# Designing a Minibinder for an Iron Chaperone, One Replacement at a Time

The target is an iron chaperone from Bacillota, a protein of the kind that hands iron to the partners that need it. The chain used here may be only one domain of it.

Target sequence: MMETLEEYVAIIPDAQQRTKFLMLCQWVSETFPELQLRFGWRQPMFTHHGTFILGLKQTKKYITVSPEVAAMKQFTARLDAIGYAHTDNTFRIGWQEIVDYELLQAIIQFNMEDKANCTTFWRAKPSKT

The binder is a 63-residue minibinder. Its third and fourth helices, and the loop that follows them, sit against a patch of target strands and loops. That patch mixes aromatic residues (Trp41, Phe52, Phe121, Trp122) with positively charged ones (Arg38, Arg42, Lys57, Lys60, Arg92, Lys125).

Starting binder sequence: DVIERLARFLRRLSEAEKLRVIYLLATGRYRAAFEIVYDNSEDPDEVHDFSWDNYAQNDPEAQ

This is the structural model for those sequences.
């Protein structure tokens, strides 16, 4: 359905929000040129050699950032310090909140390093609960 | 909470749609299940947040 970032951001009705989302995605691509952008689950996703690194999703109230639960656990203290709302799996950057690019860079670097030998789209799950 | 949230999404569906969603979830076709839920939702952001958090990481179609 949506095959380009331009097609995706066109669904964002507010012009300033469209620009903010586009610039964030462009920053990821420019800072980490080895990542490949793909679309699935109604959102852009950045991958590295086929494994998921970071998802970004526009909503009416915020940008949802999805770095997998392992990264969420690793960075919980920094998310709390900057004040980004978060769940176990995602955090949110309000449209009026400043994007912390140093935090995003650290998260993406962590995932790329931690998943350097990952051969599946998601990190392997524990085999038992 | 997950069960209650899913039940709230299903309540908006016709009986035929409920059965279709249940079948799709039971057979691991999570994206297809939630496309039906999206079609009947007034809050697509809530549907995305729920489905992404609870189903996407187990979805063989994410590849």

At the outset, binder Trp52 is the most buried contact, reaching target Trp41, Gln43, Met45, Phe52, Ser66 and Trp122. Around it, binder acids face target Arg42 and Arg92. The structures and the outcomes are all computed, so read every change in binding below as a forecast from models, not a laboratory result. Each step is compared with the template, the best design so far.

## Step 1: Asp45Ser + Asp59Asn + Ala62Arg

Together, these three replacements sharply decrease predicted affinity, and the template stays as it was. In the template, Asp45 on helix 4 packs against target Thr59, and its side chain hydrogen-bonds to the backbone of Lys60. Asp59, in the final loop, packs on and hydrogen-bonds to Trp41, while Ala62 rests on Phe121 and Trp122. The model cannot place the variant reliably, so its new contacts can't be read. One likely factor is charge: all three replacements make the binder more positive, opposite a site already rich in Arg and Lys.

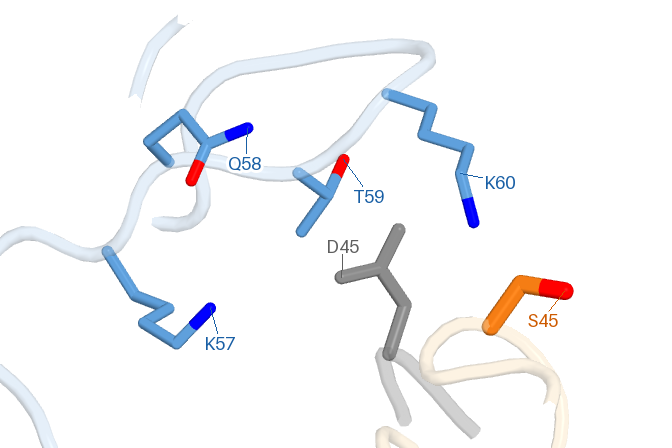
Close-up of Asp45Ser, laid onto the earlier design's pose, with the old side chain gray, the new one orange and target residues Lys57, Gln58, Thr59 and Lys60 blue. Here and below, any dashes link polar atoms that lie close in one sampled model; a bond that most other predictions lack is treated as absent in the text.

## Step 2: Ala56Leu

Predicted affinity decreases with this single replacement on helix 4, so the starting design remains the template. Ala56 packs on target Trp41 and hydrogen-bonds through its backbone to Trp122. Leu56 keeps both contacts, and the changes appear around it. Binder Tyr30 no longer packs on Trp41, Asp49 loses its hydrogen bond to Tyr62, and Asp53 loses its backbone hydrogen bond to Asn89. In return, Phe34 and Glu35 now pack on Trp41, and Asp39 forms a salt bridge with Arg42. The extra bulk of Leu probably disturbs its neighbors more than it helps locally.

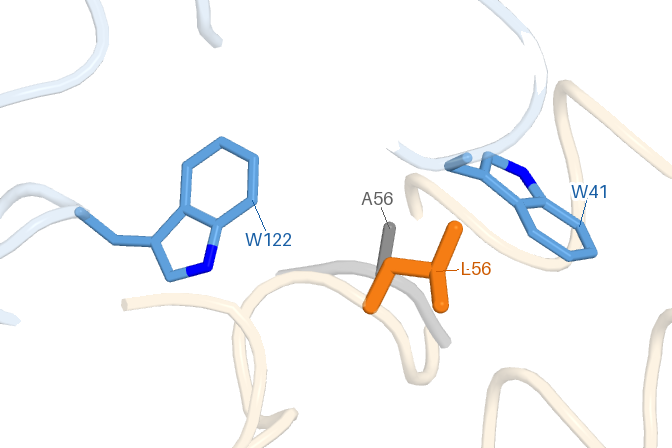
Close-up of Ala56Leu beside target Trp41 and Trp122.

## Step 3: Glu35Ala + Asp49Val + Asp59Gly

This trio brings a large decrease in predicted affinity, and the template is unchanged. All three positions carry acids. Glu35 on helix 3 forms a salt bridge with target Arg42. Asp49 on helix 4 forms one with Arg92 and also hydrogen-bonds to Tyr62. Asp59 hydrogen-bonds to Trp41. The variant has no dependable modelled pose, but none of the new side chains carries a charge, so none can form a salt bridge. That loss is a reasonable explanation for the group, though it can't be pinned on one position.

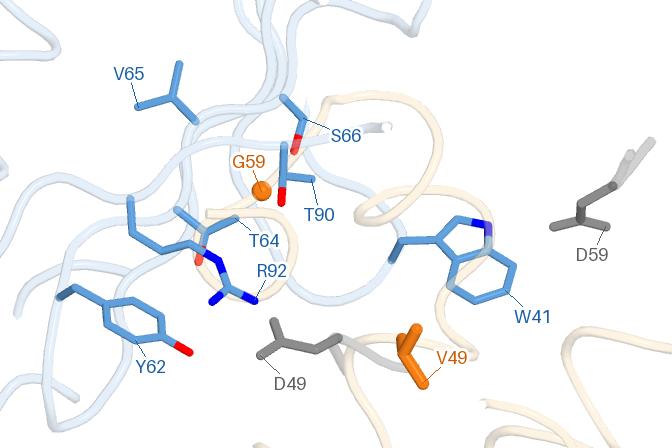
Close-up of Asp49Val and Asp59Gly, laid onto the earlier design's pose, with target Trp41, Tyr62, Thr64, Val65, Ser66, Thr90 and Arg92.

## Step 4: Ala62Phe

Predicted affinity increases, and Ala62Phe is carried forward into a new template. Position 62 lies in the loop near the binder's C-terminus. The small Ala62 reaches only target Phe121 and Trp122. Phe62 keeps both and adds Arg38, Gly40, Trp41 and Met45. Because this is a lone replacement, the gain belongs to it. The likely reason is that a large aromatic ring covers far more of this mostly nonpolar pocket than a methyl group can.

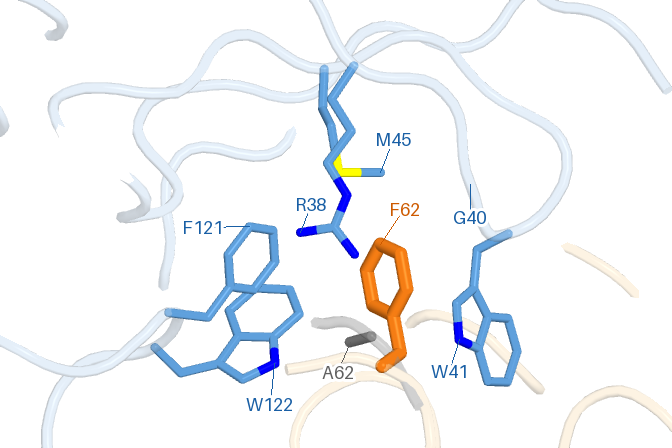
Close-up of Ala62Phe among target Arg38, Gly40, Trp41, Met45, Phe121 and Trp122.

## Step 5: His48Phe

On its own, this helix 4 replacement decreases predicted affinity, and the template with Phe62 stands. His48 hydrogen-bonds to target Gln43 and to the backbone of Trp41, and it packs on Lys57. Phe48 makes only a light contact with Trp41, and the whole binder shifts. Tyr30 leaves Trp41, and Asp45 gives up both Thr59 and the backbone of Lys60, while Phe34 and Glu35 move onto Arg42. Phe has no polar group on its side chain to replace the hydrogen bonds of His, which may be why the original pose doesn't hold here.

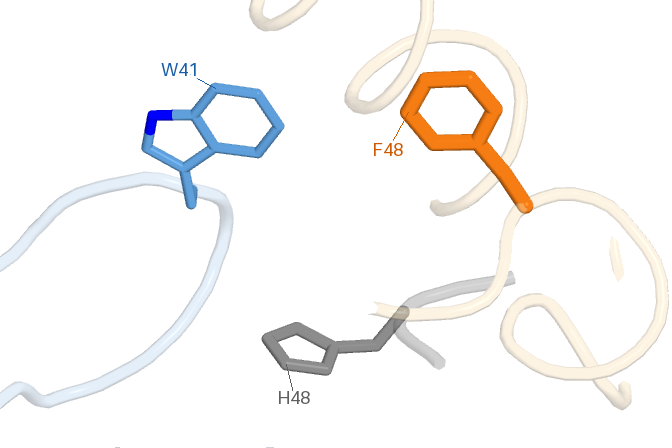
Close-up of His48Phe near target Trp41, with the old binder laid onto the new pose.

## Step 6: Ala56Tyr

Predicted affinity drops sharply, and the template doesn't change. This is again the helix 4 position where Ala packs on target Trp41. The model gives no reliable placement for the Tyr56 variant, so there are no new contacts to interpret. Size is the probable problem: Tyr is much larger than Ala, and the smaller increase to Leu was also unfavorable in the predictions.

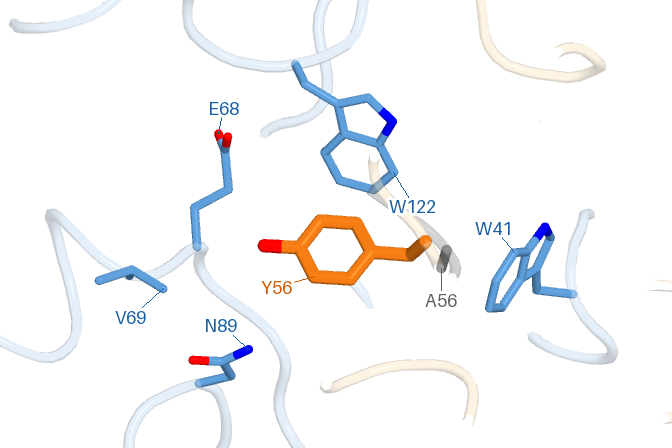
Close-up of Ala56Tyr near target Trp41, Glu68, Val69, Asn89 and Trp122.

## Step 7: Phe34Met + Phe62Ala + Gln63Trp

Predicted affinity falls by a large margin, and the template is kept. Phe34 on helix 3 only grazes target Trp41, whereas Phe62 covers the pocket from Arg38 to Trp122. Neither Met34 nor Ala62 holds a stable contact. Trp63, in the loop, gains a backbone hydrogen bond to Arg38. Acidic binder residues also pick up new partners, with Asp39 bridging to Arg42 and Asp45 to Lys57, but Tyr30 and Asp59 lose contacts with Trp41. Losing the aromatic surface of Phe62 is a plausible main cost, although the three replacements aren't separated.

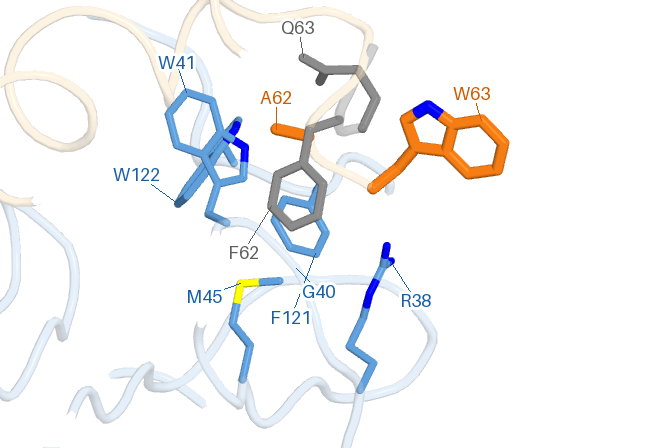
Close-up of Phe62Ala and Gln63Trp around target Arg38, Gly40, Trp41, Met45, Phe121 and Trp122.

## Step 8: Arg31Phe + Phe34Tyr + Tyr55Glu

Here too there is a steep decrease in predicted affinity, leaving the template in place. Arg31 on helix 3 and Tyr55 on helix 4 both pack on target Trp41, and Phe34 touches it lightly. The variant's pose is too uncertain to show what replaces these contacts. Tyr55Glu may matter, since it trades an aromatic ring facing Trp41 for a charged, nonaromatic side chain, but the other two replacements could contribute.

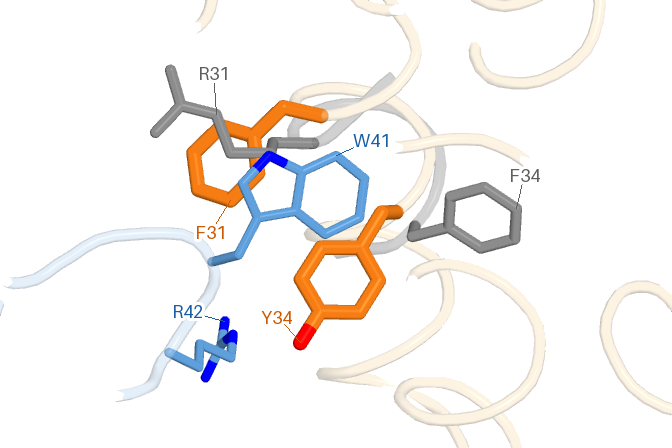
Close-up of Phe34Tyr and Arg31Phe near target Trp41 and Arg42.

## Step 9: Phe34Gln + Tyr38Met + Ser51Lys

The combination greatly decreases predicted affinity, and the template is retained. Phe34 lightly touches target Trp41, Tyr38 packs on Arg42 from helix 3, and Ser51 packs on Trp41 from helix 4. Once more, the modelled pose is not trustworthy enough to read contacts from. The replacements remove two aromatic rings from helix 3, which probably weakens its hold on Trp41 and Arg42.

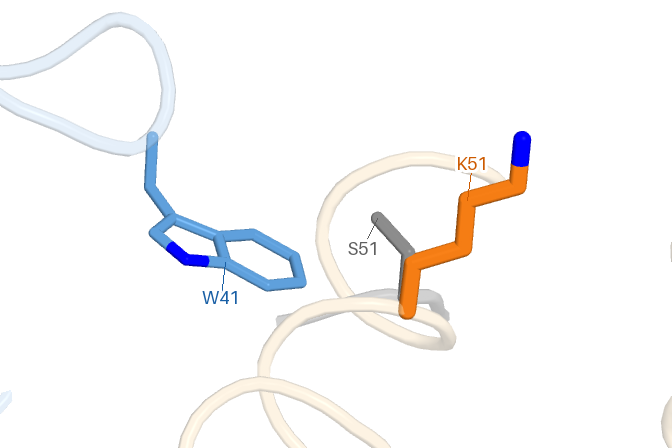
Close-up of Ser51Lys beside target Trp41.

## Step 10: His48Phe + Ser51Phe + Asp53Thr

Predicted affinity increases, and all three helix 4 replacements enter the template. Phe48 now packs on target Gln43 and Lys57 in place of His48's hydrogen bonds. Phe51 packs on Trp41, as Ser51 did. Asp53 had used its backbone to reach Asn89, while Thr53 uses its side chain to hydrogen-bond to Asn89 and packs on it too. Nearby, Phe34 packs on Arg42, and Tyr38 packs on and hydrogen-bonds to Lys57. The costs are Glu35's salt bridge with Arg42 and Asp49's hydrogen bond to Tyr62. Added aromatic surface may explain the gain. His48Phe was unfavorable alone, so its effect seems to depend on its companions, but the credit can't be divided.

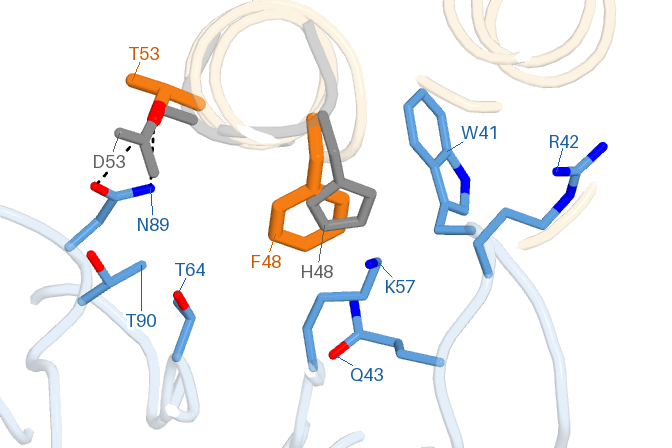
Close-up of His48Phe and Asp53Thr with target Trp41, Arg42, Gln43, Lys57, Thr64, Asn89 and Thr90.

## Step 11: Glu17Asp + Arg31Glu + Gln57Pro

Predicted affinity is essentially unchanged, so the template stays. Position 17, on helix 2, has no stable target contact before or after. Arg31 packs on target Gly40 and Trp41; Glu31 does the same and adds a side-chain hydrogen bond to the backbone of Trp41. Gln57 lightly touches Trp122 and Lys125, and Pro57 touches only Trp122. Glu35 regains its salt bridge with Arg42, but Phe62 loses a backbone hydrogen bond to Trp122. These gains and losses may roughly cancel.

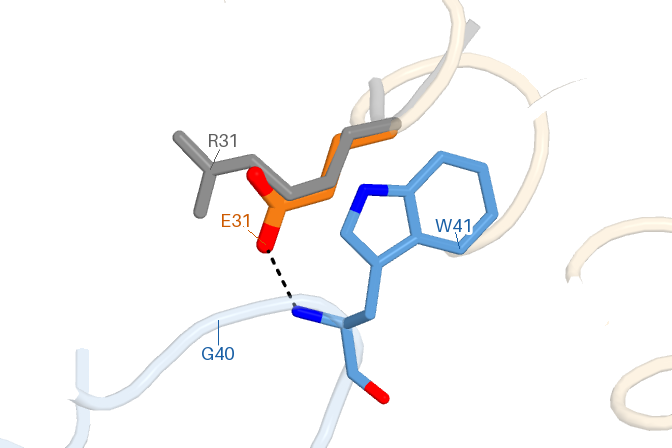
Close-up of Arg31Glu at target Gly40 and Trp41.

## Step 12: Arg31Val + Phe51Val + Ala56Lys

Predicted affinity decreases strongly, and the template is unaltered. Val31 still packs on target Trp41 but loses Gly40. Val51 also stays on Trp41. Lys56 packs on Trp41 and Trp122 and keeps the backbone hydrogen bond to Trp122. Even so, the binder shifts, Tyr30 and Phe34 come away from Trp41, and Phe34 leaves Arg42. Val51 offers Trp41 a smaller, nonaromatic surface than Phe51, which could be part of the cause.

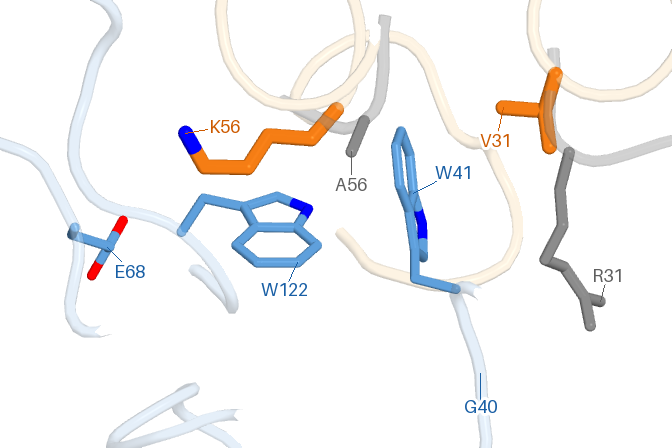
Close-up of Ala56Lys and Arg31Val near target Gly40, Trp41, Glu68 and Trp122.

## Step 13: Asp39Trp + Trp52Val + Glu61Gln

This set produces a large decrease in predicted affinity, and the template holds. Asp39 on helix 3 forms a salt bridge with target Arg42. Trp52 fills the center of the interface and hydrogen-bonds to Ser66. Glu61, in the loop, reaches Arg38 through its backbone. The variant can't be placed with confidence. The likeliest weak point is Trp52Val, which swaps the broadest aromatic contact for a small aliphatic one, though losing the charge of Asp39 may also count.

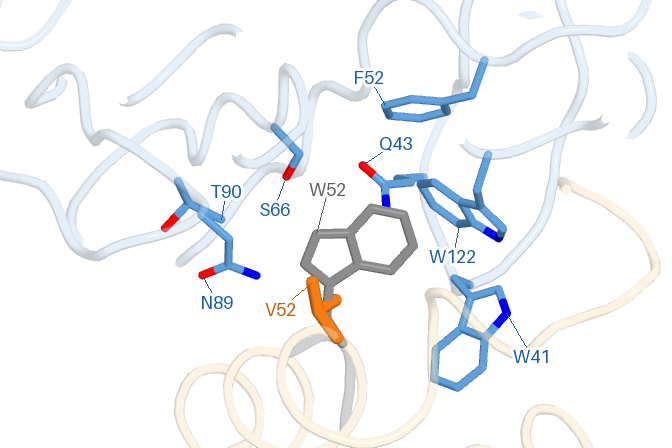
Close-up of Trp52Val, laid onto the earlier design's pose, with target Trp41, Gln43, Phe52, Ser66, Asn89, Thr90 and Trp122.

## Step 14: Glu35Met + Tyr38Met + Gln63Tyr

Predicted affinity again declines markedly, and the template is not updated. Met35 packs on target Arg42, which Glu35 had only grazed. Tyr38 packs on Arg42 and Lys57 and hydrogen-bonds to Lys57, but Met38 keeps only Arg42. Tyr63 packs on Arg38 in place of Gln63's backbone hydrogen bond to Phe121. Elsewhere, Thr53 loses its hydrogen bond to Asn89, and both Glu61 and Phe62 lose contacts with Arg38. Met has no hydroxyl group, so it can't supply Tyr38's hydrogen bond, a probable part of the loss.

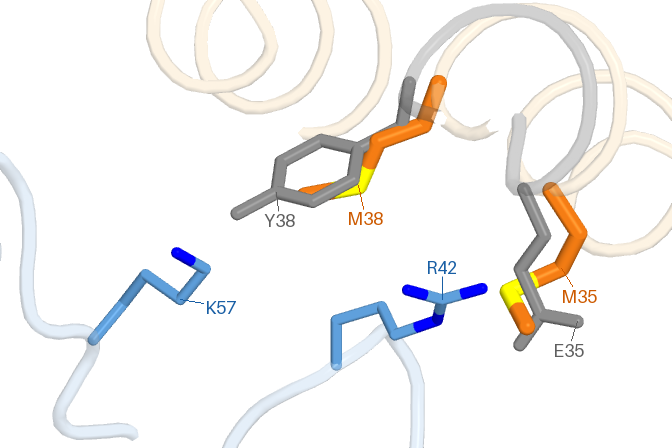
Close-up of Tyr38Met and Glu35Met by target Arg42 and Lys57.

## Step 15: Glu15Arg + Arg31Glu + Pro60Ile

Predicted affinity increases, and the three replacements join the template. Positions 15, on helix 2, and 60, in the loop, have no stable target contact before or after, so the contacts don't show what they contribute. Glu31 again packs on target Gly40 and Trp41 and hydrogen-bonds to the backbone of Trp41. Glu35 gains a salt bridge with Arg42, while Asp59 loses its hydrogen bond to Trp41. A negative charge at 31 plausibly suits this positively charged neighborhood better than Arg does. Still, the same replacement came with no clear change in Step 11, so it can't be given the credit here.

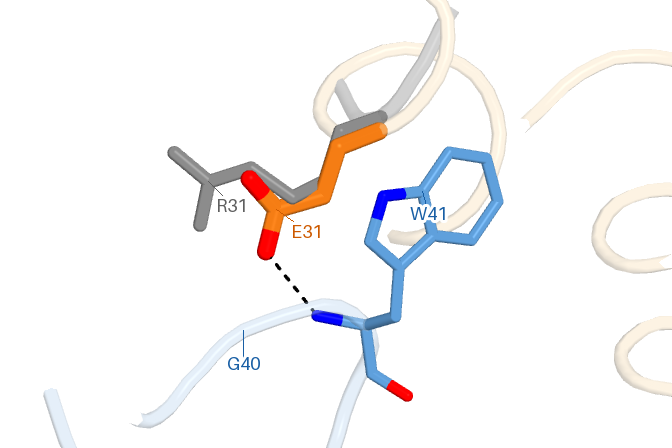
Close-up of Arg31Glu with target Gly40 and Trp41.

## Step 16: Phe48His + Trp52Phe + Gln57Lys

Predicted affinity decreases, and the template is left alone. His48 recovers the hydrogen bond to the backbone of target Trp41 and still packs on Lys57, but gives up Gln43. Phe52 keeps Trp41, Gln43, Met45 and Trp122, yet loses target Phe52 and the hydrogen bond to Ser66. Lys57 packs on Trp122 as Gln57 did. Contacts also disappear at Glu31, Phe51 and Thr53. Phe lacks the polar ring nitrogen of Trp, so it can't restore the bond to Ser66, one likely contributor.

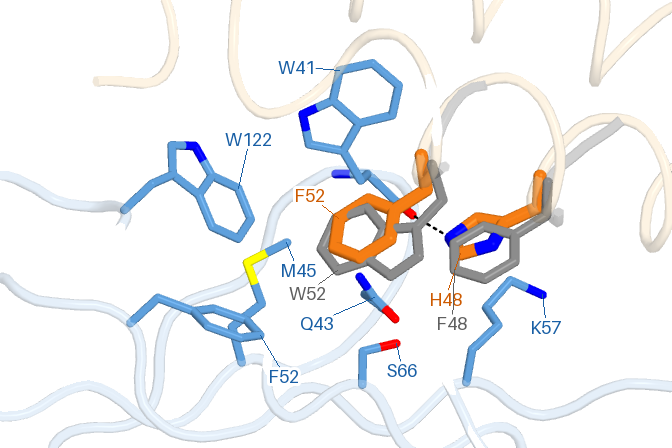
Close-up of Trp52Phe and Phe48His with target Trp41, Gln43, Met45, Phe52, Lys57, Ser66 and Trp122.

## The Final Design

The best design overall is the template from Step 15. It differs from the start by Glu15Arg, Arg31Glu, His48Phe, Ser51Phe, Asp53Thr, Pro60Ile and Ala62Phe. Its predicted affinity is far higher than the starting design's, and its modelled interface is confident.

Final binder sequence: DVIERLARFLRRLSRAEKLRVIYLLATGRYEAAFEIVYDNSEDPDEVFDFFWTNYAQNDIEFQ

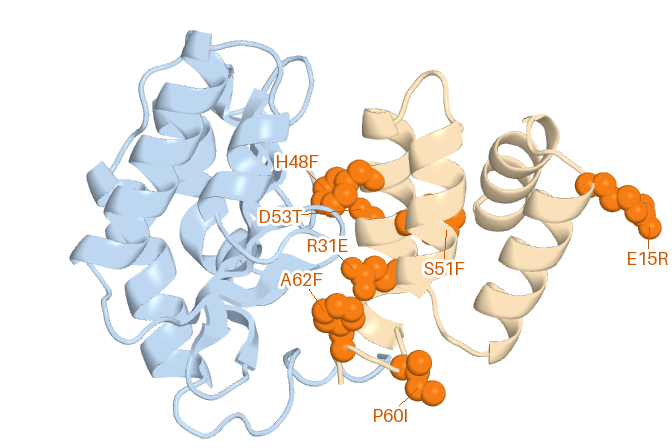
The whole final complex, with the target pale blue, the binder pale orange and the side chains that differ from the start shown as orange spheres.

## What This Target Wants from a Binder

The predictions favor broad aromatic contact around target Trp41 and Trp122. The clearest case is position 62, where Phe alone brings a gain. Trp52 appears to be the central anchor, since both groups that replaced it fared worse. Phe51 belongs to a favorable group, while Lys and Val there appeared only in unfavorable ones. Tyr38 and Phe34 also look worth keeping, though they were never tested alone.

Position 56 favors a small residue: Leu and Tyr each lowered predicted affinity by themselves. Position 48 depends on context, as Phe did poorly alone but well alongside Phe51 and Thr53.

Acids suit the positively charged surroundings. Glu35 and Asp39 face Arg42, Asp49 faces Arg92, and Asp45 reaches the backbone of Lys60. Every group that removed one of them lost predicted affinity, though none isolates a single acid. Glu31 fits as well, with a benefit that remains unproven.

What the predictions advise against is bulk at 56, a smaller side chain at 52 or 62, and added positive charge at the interface. That last caution rests on combined replacements at 51, 56, 57 and 62, so it is a sensible default, not a settled rule.